Designing an antibody Fv against a Methylosinus plasmid stabilization protein

The target is a plasmid stabilization protein from Methylosinus, or possibly one domain of it: MARLVVTKLAEADLAGILAGVASEAGVGTAEKYCARFESFFDRLSVYPESYPTRPSLGSHIRVGVVFPYLVIYRHDAAEDMIGVLRILHGRRDITRDLLRA

The starting Fv is: VH: QVQLVQSGGGVVQPRRSLRLSCAASGFTFSKYYMHWVRQAPGKGLEWVAVIKHDGSEKYYADSVKGRFTVSRDNSKNTLYLQMNSLRAEDTSVYYCARGYGEEESFFYFVYPLDTWGQGTLVTVSS VL: QPVLTQPPSASGSPGQRVTISCSGSSSFQKYRPVNWYQQLPGTAPKLLIYSDNKRPSGVPDRFSGSKSGTSASLAISGLQSEDEAVYYCAANGYSSGNDYVFGGGTKLTVL

In silico complex, binder last:
């Protein structure tokens, strides 16, 4: 199983998403989304290369989905690590600049 | 053998400046993120700054932002910390430390500080 | 700014097992790897454990790390007098504040 880490930017993304969902649809809905993200991270730790690479975004960058959100991550096979870099709504244009701190 | 040798410490008056140096050997310096960490007398460790392997990105602790500048000269395998507007609370042993050794990475913050310099005492005293 | 909380001190007798805790202040701490550093008196810190539970070359296997949720632990089995040191946990910072954070340190005394 790969070790999954969440970056500072991805943590802020997810916190904003859950706060927005709680405000618009209630705490119970936000808890359901939190559980979906945790389930996704658990599956990704077992199958780190289950989503295709996106070379235009950088070396070893992959894009997973927790609808309607995209989970931008990198798998470092040598270190057996996954870095979750950003979690963005699927309507956003994804660029290399969005992946930087 | 991987080694970091520090210099440039000393006693300095408040509001003055000091530059610390950290000379690297035994590894490809230009491939590694480098850090500064300080320790006030009798206190714990405090992270100060990080610089990307090519010098293009730099990040600072809130306590030193605007006063301290980290830099590197990859042709001389040397890391620097320029400390301006020094205050009594900047009195510490300053350590340089080697971080993540990849050319492109968003992982620099999760990897350990695996090699440390010997420390350089800076005392800010009237 | 995230806070890593360690007990200020710990103690044990030679041959015993001691543990040192490190608690994070954020619910996302479980996704933040924890590193451990040993600082012997009068010396620079030394990497002891990285990525929660991995030992660098040259660190004895009687040092071990673990993490459960937002709490990390350093365990030292077969305690020896040379283990008397200050132990720091560290992790990356959160969305505001410093990019790297140390715990307050735990002074281990070998009785």
């Amino acid at each position: 199983m790969a070790r999954l880490v969440v970056t500072k930017l991805a943590e802020a993304d997810l916190a904003g998403i859950l706060a927005g969902v709680a405000s618009e649809a209630g705490v119970g809905t936000a808890e359901k989304y939190c559980a979906r993200f945790e389930s996704f991270f658990d599956r990704l730790s077992v199958y780190p290369e289950s989503y295709p690479t996106r070379p235009s975004l950088g070396s070893h960058i992959r894009v997973g989905v927790v609808f309607p959100y995209l989970v931008i991550y990198r798998h470092d096979a040598a270190e057996d690590m996954i870095g979750v870099l950003r979690i963005l709504h699927g309507r956003r244009d994804i660029t290399r600049d969005l992946l930087r701190a | 053998q991987v080694q970091l040798v520090q210099s440039g410490g000393g006693v300095v008056q408040p509001r003055r400046s000091l530059r610390l140096s950290c000379a690297a050997s035994g590894f490809t310096f230009s491939k590694y993120y480098m850090h500064w960490v300080r320790q006030a007398p009798g206190k714990g460790l405090e992270w100060v700054a990080v610089i990307k392997h090519d010098g293009s990105e730099k990040y600072y602790a809130d306590s030193v932002k605007g006063r301290f500048t980290v830099s590197r000269d990859n042709s001389k395998n040397t890391l620097y910390l320029q400390m301006n507007s020094l205050r009594a609370e900047d009195t510490s042993v300053y350590y340089c430390a080697r971080g993540y050794g990849e050319e492109e990475s968003f992982f620099y913050f999760v990897y350990p500080l695996d090699t440390w310099g010997q420390g350089t005492l800076v005392t800010v005293s009237s | 700014q995230p806070v890593l909380t360690q007990p200020p001190s710990a103690s044990g007798s030679p041959g015993q097992r001691v543990t040192i805790s490190c608690s994070g202040s954020s619910s996302f701490q479980k996704y933040r790897p924890v590193n451990w550093y040993q600082q012997l008196p009068g010396t620079a810190p030394k990497l002891l454990i990285y990525s929660d539970n991995k030992r660098p070359s040259g660190v004895p296997d009687r040092f071990s790390g673990s993490k459960s949720g937002t709490s990390a632990s350093l365990a030292i089995s077969g305690l020896q007098s040379e283990d008397e040191a200050v132990y720091y946990c560290a992790a990356n910072g959160y969305s505001s504040g410093n990019d790297y954070v140390f715990g307050g340190g735990t002074k281990l005394t070998v009785l």

The site combines strand residues (R3 to V6, R74, D76, M81 to G83, L85), helix residues (K8, E11, A12, L14, E38, F41) and the loop residues T7 and E79. Binder residues carry the prefix VH or VL and are numbered sequentially along each chain; residues without a prefix are the target's. Every structure and binding effect here is a computed best guess, and none has been measured. Each mutant is compared with the parent sequence, the best design up to that point.

Would you expect VL S51I to loosen the hold on the target? No, it is predicted to tighten it greatly. With serine at this CDR-L2 position, the Fv cannot be placed reliably. With isoleucine it settles, and VL I51 lies against R3, perhaps because its branched hydrocarbon suits the nonpolar stem of arginine. This mutant becomes the parent sequence.

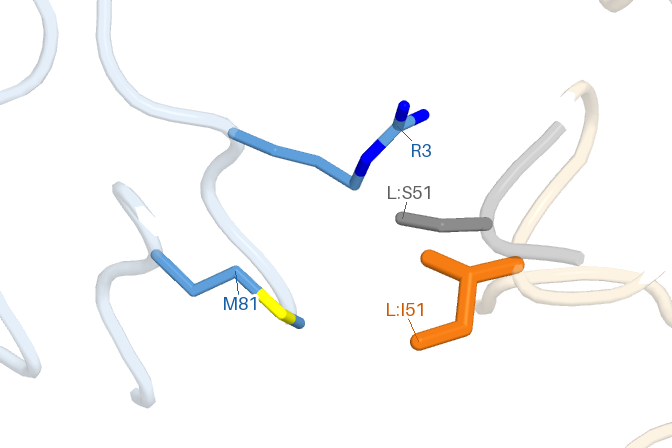
VL S51I beside target R3 and M81, with the old side chain gray, the new one orange and target residues blue. Only one of the repeated predictions is pictured each time, with dashes for its possible hydrogen bonds; some don't hold up in repeat predictions, and the text doesn't count them.

Can we order VL D52N without worrying about losing binding? No, predicted binding drops sharply. Next door in CDR-L2, VL D52 rests against R3 and forms a salt bridge with it. Asparagine has nearly the same shape but no charge, and the binding mode becomes uncertain, which suggests the charge matters. Aspartate stays.

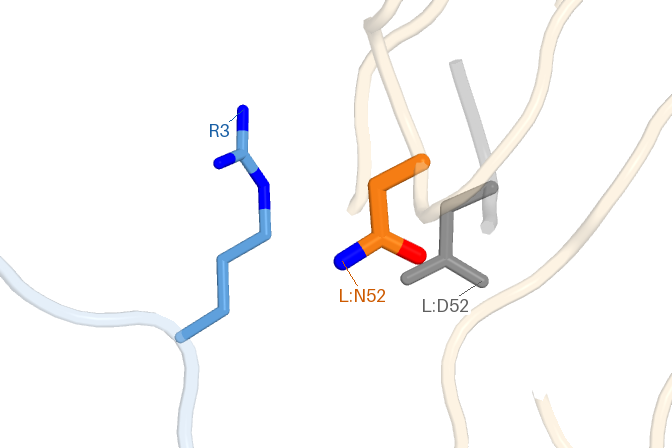
VL D52N near target R3.

How would you sum up the effect of VH F107G? Reduced binding, by prediction. In CDR-H3, VH F107 covers V5, D76, M81, I82 and G83, whereas glycine has no side chain and keeps no lasting contact. Its neighbors rearrange, with VH V110 leaving V5 and M81, VH F106 trading L85 for D76 and M81, and VH F109 reaching L85. That apparently cannot replace the ring, and the substitution is dropped.

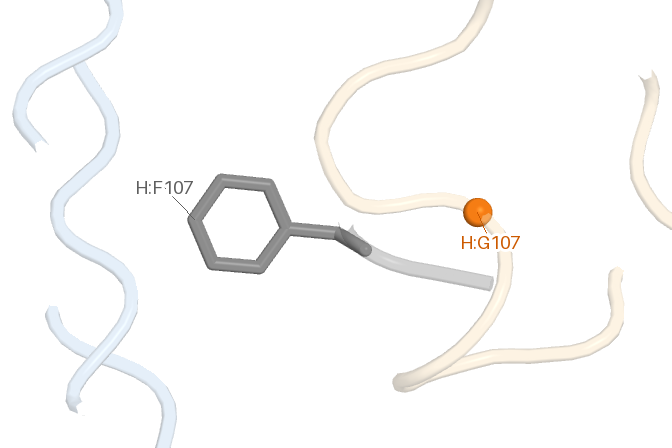
VH F107G, with the old binder laid onto the new pose and no target residue close enough to draw.

What affinity change is expected for VL Y94L? An increase. The CDR-L3 tyrosine only grazes K8 and E11, while leucine sits against E11. The smaller side chain may fit more snugly beside the helix, along the nonpolar part of the glutamate. VL L94 joins the parent sequence.

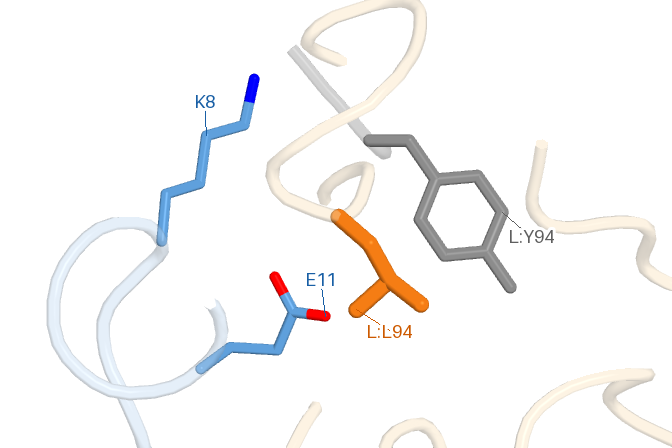
VL Y94L near target K8 and E11, with the old binder laid onto the new pose.

Would VH F106Y loosen the grip? Yes, the predicted grip weakens. This CDR-H3 phenylalanine touches T7, R74, G83 and L85, but tyrosine keeps only R74. VH F107 also leaves V5, and VL R32 loses its hydrogen bond to the V6 backbone. The added hydroxyl probably sits poorly on the nonpolar patch around G83 and L85, so we keep phenylalanine.

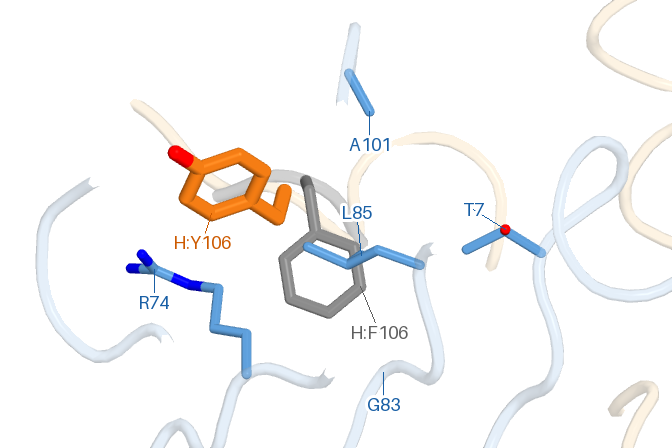
VH F106Y with target T7, R74, G83, L85 and A101.

Is VL S95N safe to order? No, binding is expected to fall. VL S95, in CDR-L3, hydrogen-bonds to E11 through both backbone and side chain; asparagine merely brushes K8. The salt bridge from VL D99 to K8 also goes, as does the contact of VH F107 with V5. VL I51 reaches M81, and VL R32 pairs with E11, though close to the like-charged K8. Serine seems to fit where the longer amide cannot, and it is retained.

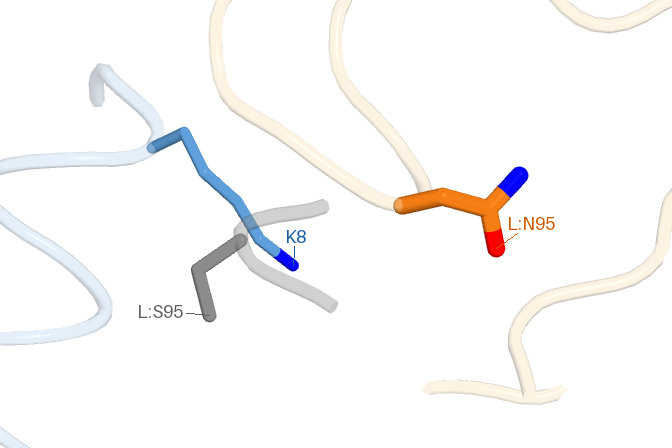
VL S95N near target K8, with the old binder laid onto the new pose.

What does VL D52K mean for binding? A large predicted reduction. The aspartate that pairs with R3 gives way to a positive side chain, which should repel it, and no reliable placement remains. Like the asparagine mutant, this points to a need for negative charge here. The parent sequence stands.

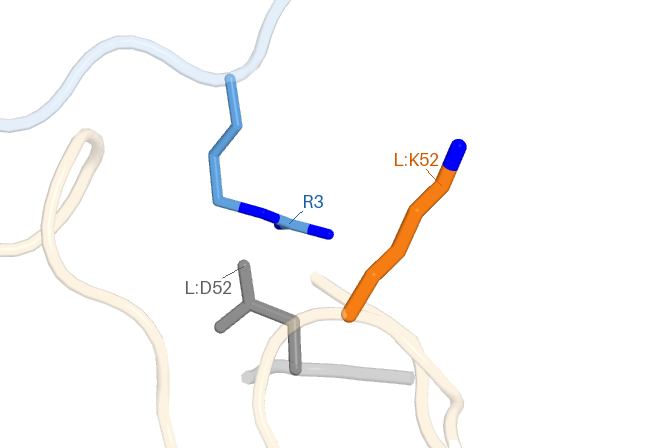
VL D52K near target R3, with the mutant laid onto the earlier design's pose.

Which way should affinity move with VL I51Y? Far down, in the prediction. VL I51 lies against R3 and hydrogen-bonds to it through its own backbone, while tyrosine contacts M81 instead. VL S95 loses its bonds to E11 and VH F106 leaves G83, although VL R32 gains a salt bridge with E11. If serine offers too little here, a ring may be too bulky. Isoleucine stays.

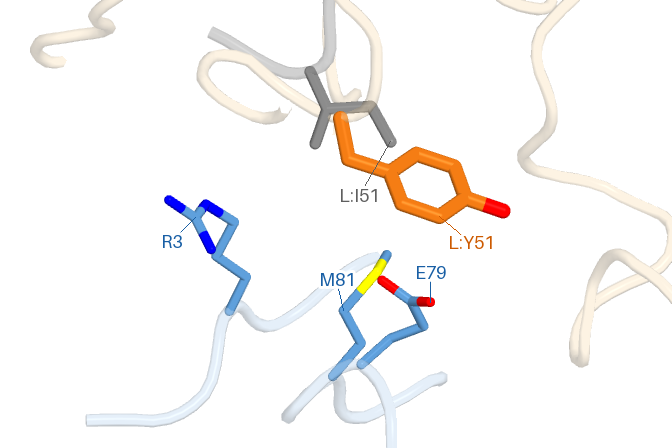
VL I51Y with target R3, E79 and M81.

Would you expect VH F109V to weaken the hold? Yes, the modelled hold loosens. This CDR-H3 ring rests on V5 and T7, and valine keeps no steady contact, probably because it is too short. VH F107 slips off V5 too, and a new salt bridge from VL R32 to E11 does not appear to compensate. We set this mutant aside.

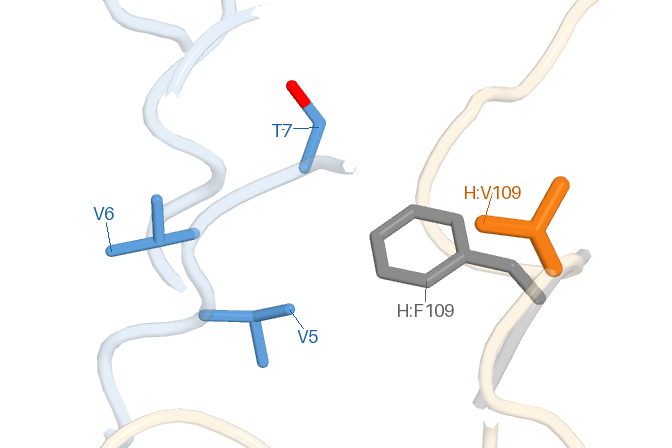
VH F109V with target V5, V6 and T7.

Could we order VL R32W with an easy mind? No, predicted binding falls steeply. From CDR-L1, VL R32 hydrogen-bonds to the backbone of V6; with tryptophan, the complex has no dependable arrangement. A rigid, bulky ring presumably cannot imitate arginine's flexible reach to the strand. Arginine is kept.

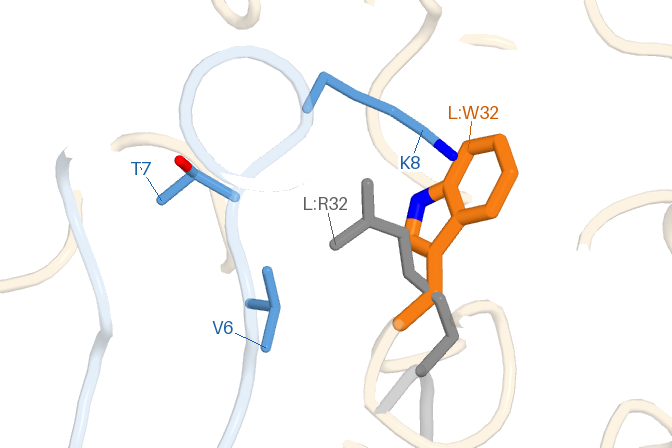
VL R32W near target V6, T7 and K8.

What is the consequence of VL N98Q? Weaker predicted binding. This CDR-L3 asparagine only skims K8, and glutamine makes no lasting contact. Further off, VH F106 leaves G83 and L85, and VL S95 loses its backbone bond to E11, while VL R32 pairs with E11. The contacts do not show why one extra methylene should have such reach. The parent sequence is unchanged.

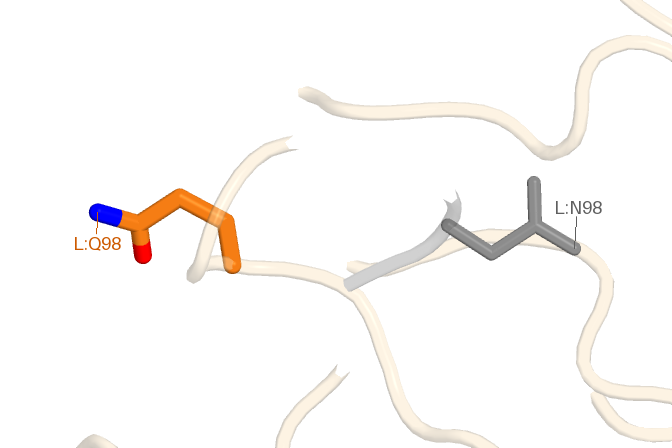
VL N98Q, with the old binder laid onto the new pose and no target residue near enough to draw.

What is the expected affinity change for VH F109E? A rise. Where phenylalanine rests on V5 and T7, glutamate lies along T7 and K8 and hydrogen-bonds to the K8 backbone. Nearby, VH F106 exchanges L85 for M81, and VH F107 leaves D76 and I82. Unlike valine, glutamate reaches the target, and its carboxylate likely suits the backbone amide at the start of the helix. We carry VH E109 forward.

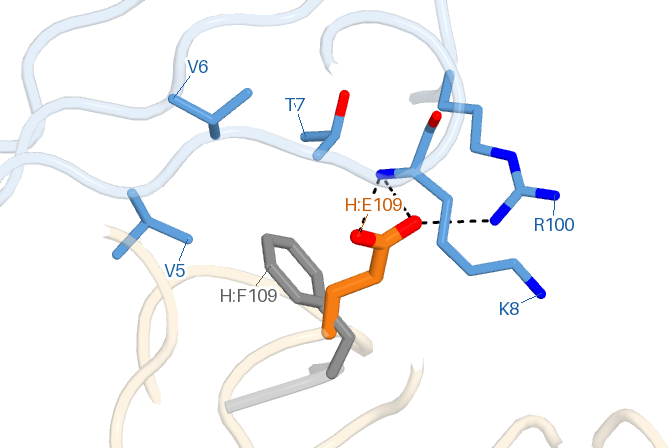
VH F109E with target V5, V6, T7, K8 and R100.

Would VL Y31I loosen the Fv's hold? Yes, greatly, according to the prediction. In CDR-L1, VL Y31 nestles against L4, V6 and F41, and its backbone hydrogen-bonds to that of V6. With isoleucine, the Fv finds no convincing position. Hydrophobicity alone seems insufficient, and tyrosine stays.

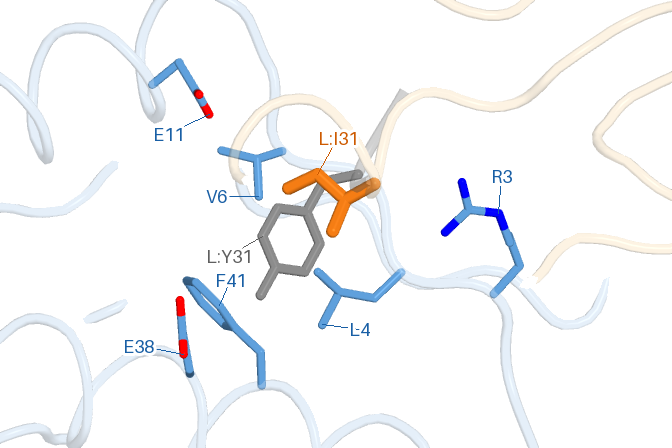
VL Y31I with target R3, L4, V6, E11, E38 and F41.

Can we order VL Y31E without risking binding? No, a severe drop is expected. Again the placement becomes uncertain. Glutamate removes the ring and brings a charge to the oily surface of L4, V6 and F41, where shedding its water would probably be costly. It is not adopted.

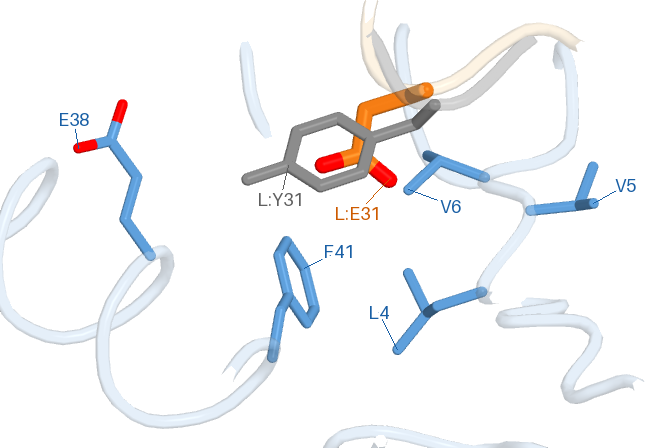
VL Y31E with target L4, V5, V6, E38 and F41, the mutant laid onto the earlier design's pose.

How would you summarize VL Y31F? Reduced predicted binding, though less drastically than with isoleucine or glutamate. Phenylalanine preserves the contacts with L4, V6 and F41 and the backbone bond to V6, so the ring appears to secure the pose. The contacts do not explain what the hydroxyl adds, but tyrosine is retained.

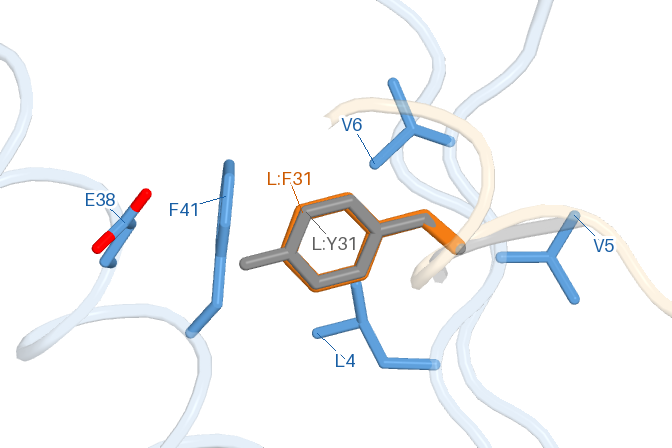
VL Y31F with target L4, V5, V6, E38 and F41.

What should VH Y108V do to affinity? A large decrease is predicted. Neither residue at this CDR-H3 position touches the target consistently, so contacts offer no explanation. Tyrosine might support the loop shape that presents its neighbors, and it remains in the parent sequence.

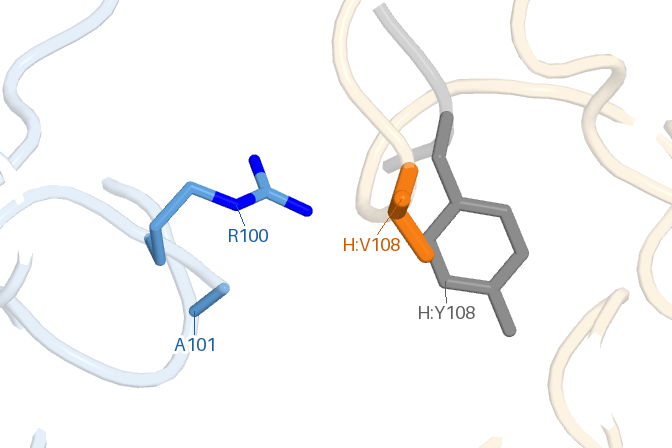
VH Y108V with target R100 and A101.

Would you expect VH F107W to loosen the hold? No, the predicted hold tightens. In the current parent sequence, this phenylalanine touches V5, T7 and G83. Tryptophan instead lies against D76, E79 and M81 and hydrogen-bonds to D76. Together with the glycine mutant, this suggests that a large ring is useful here, and that the indole NH suits the acidic surroundings. The substitution is kept.

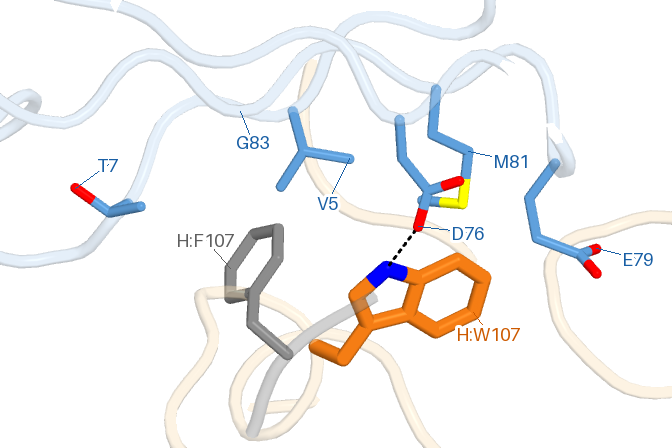
VH F107W with target V5, T7, D76, E79, M81 and G83.

The best design overall combines VL S51I, VL Y94L, VH F109E and VH F107W. It has a confidently modelled interface and is predicted to bind far better than the start: VH: QVQLVQSGGGVVQPRRSLRLSCAASGFTFSKYYMHWVRQAPGKGLEWVAVIKHDGSEKYYADSVKGRFTVSRDNSKNTLYLQMNSLRAEDTSVYYCARGYGEEESFWYEVYPLDTWGQGTLVTVSS VL: QPVLTQPPSASGSPGQRVTISCSGSSSFQKYRPVNWYQQLPGTAPKLLIYIDNKRPSGVPDRFSGSKSGTSASLAISGLQSEDEAVYYCAANGLSSGNDYVFGGGTKLTVL

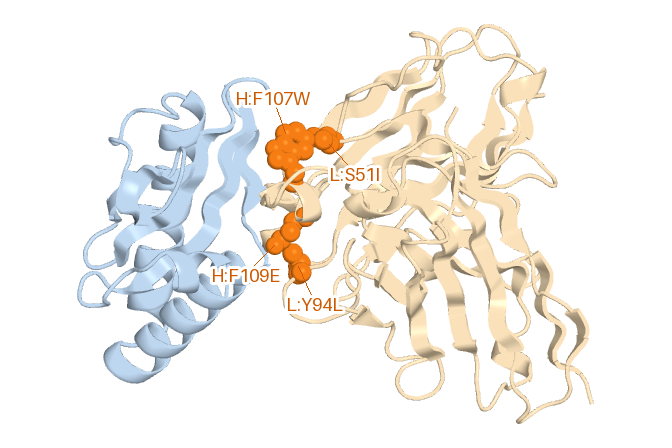
The whole final complex, with the target pale blue, the binder pale orange and side chains that differ from the start as orange spheres.

So what does this target want? Along its first strand, the predictions favor a medium-sized hydrophobic side chain at VL 51 and a negative charge at VL 52, both facing R3. They favor tyrosine at VL 31 against L4, V6 and F41, and arginine at VL 32 bonding to the V6 backbone. At the helix, they favor glutamate at VH 109 for the K8 backbone and a small serine at VL 95 for E11, with VL D99 pairing with K8. Leucine is preferred at VL 94, although its contact with E11 is not evident in the final model. Across the R74 to L85 surface, they favor phenylalanine at VH 106 and tryptophan at VH 107, the latter bonding to D76.

The predictions argue against neutralizing or reversing the charge at VL 52, removing the rings at VL 31 or VH 107, placing bulky rings at VL 32 or VL 51, and shortening VH 109 to valine. They also discourage a hydroxyl on VH 106, longer side chains at VL 95 or VL 98, and trimming VH Y108, which seems to matter even without a steady contact of its own.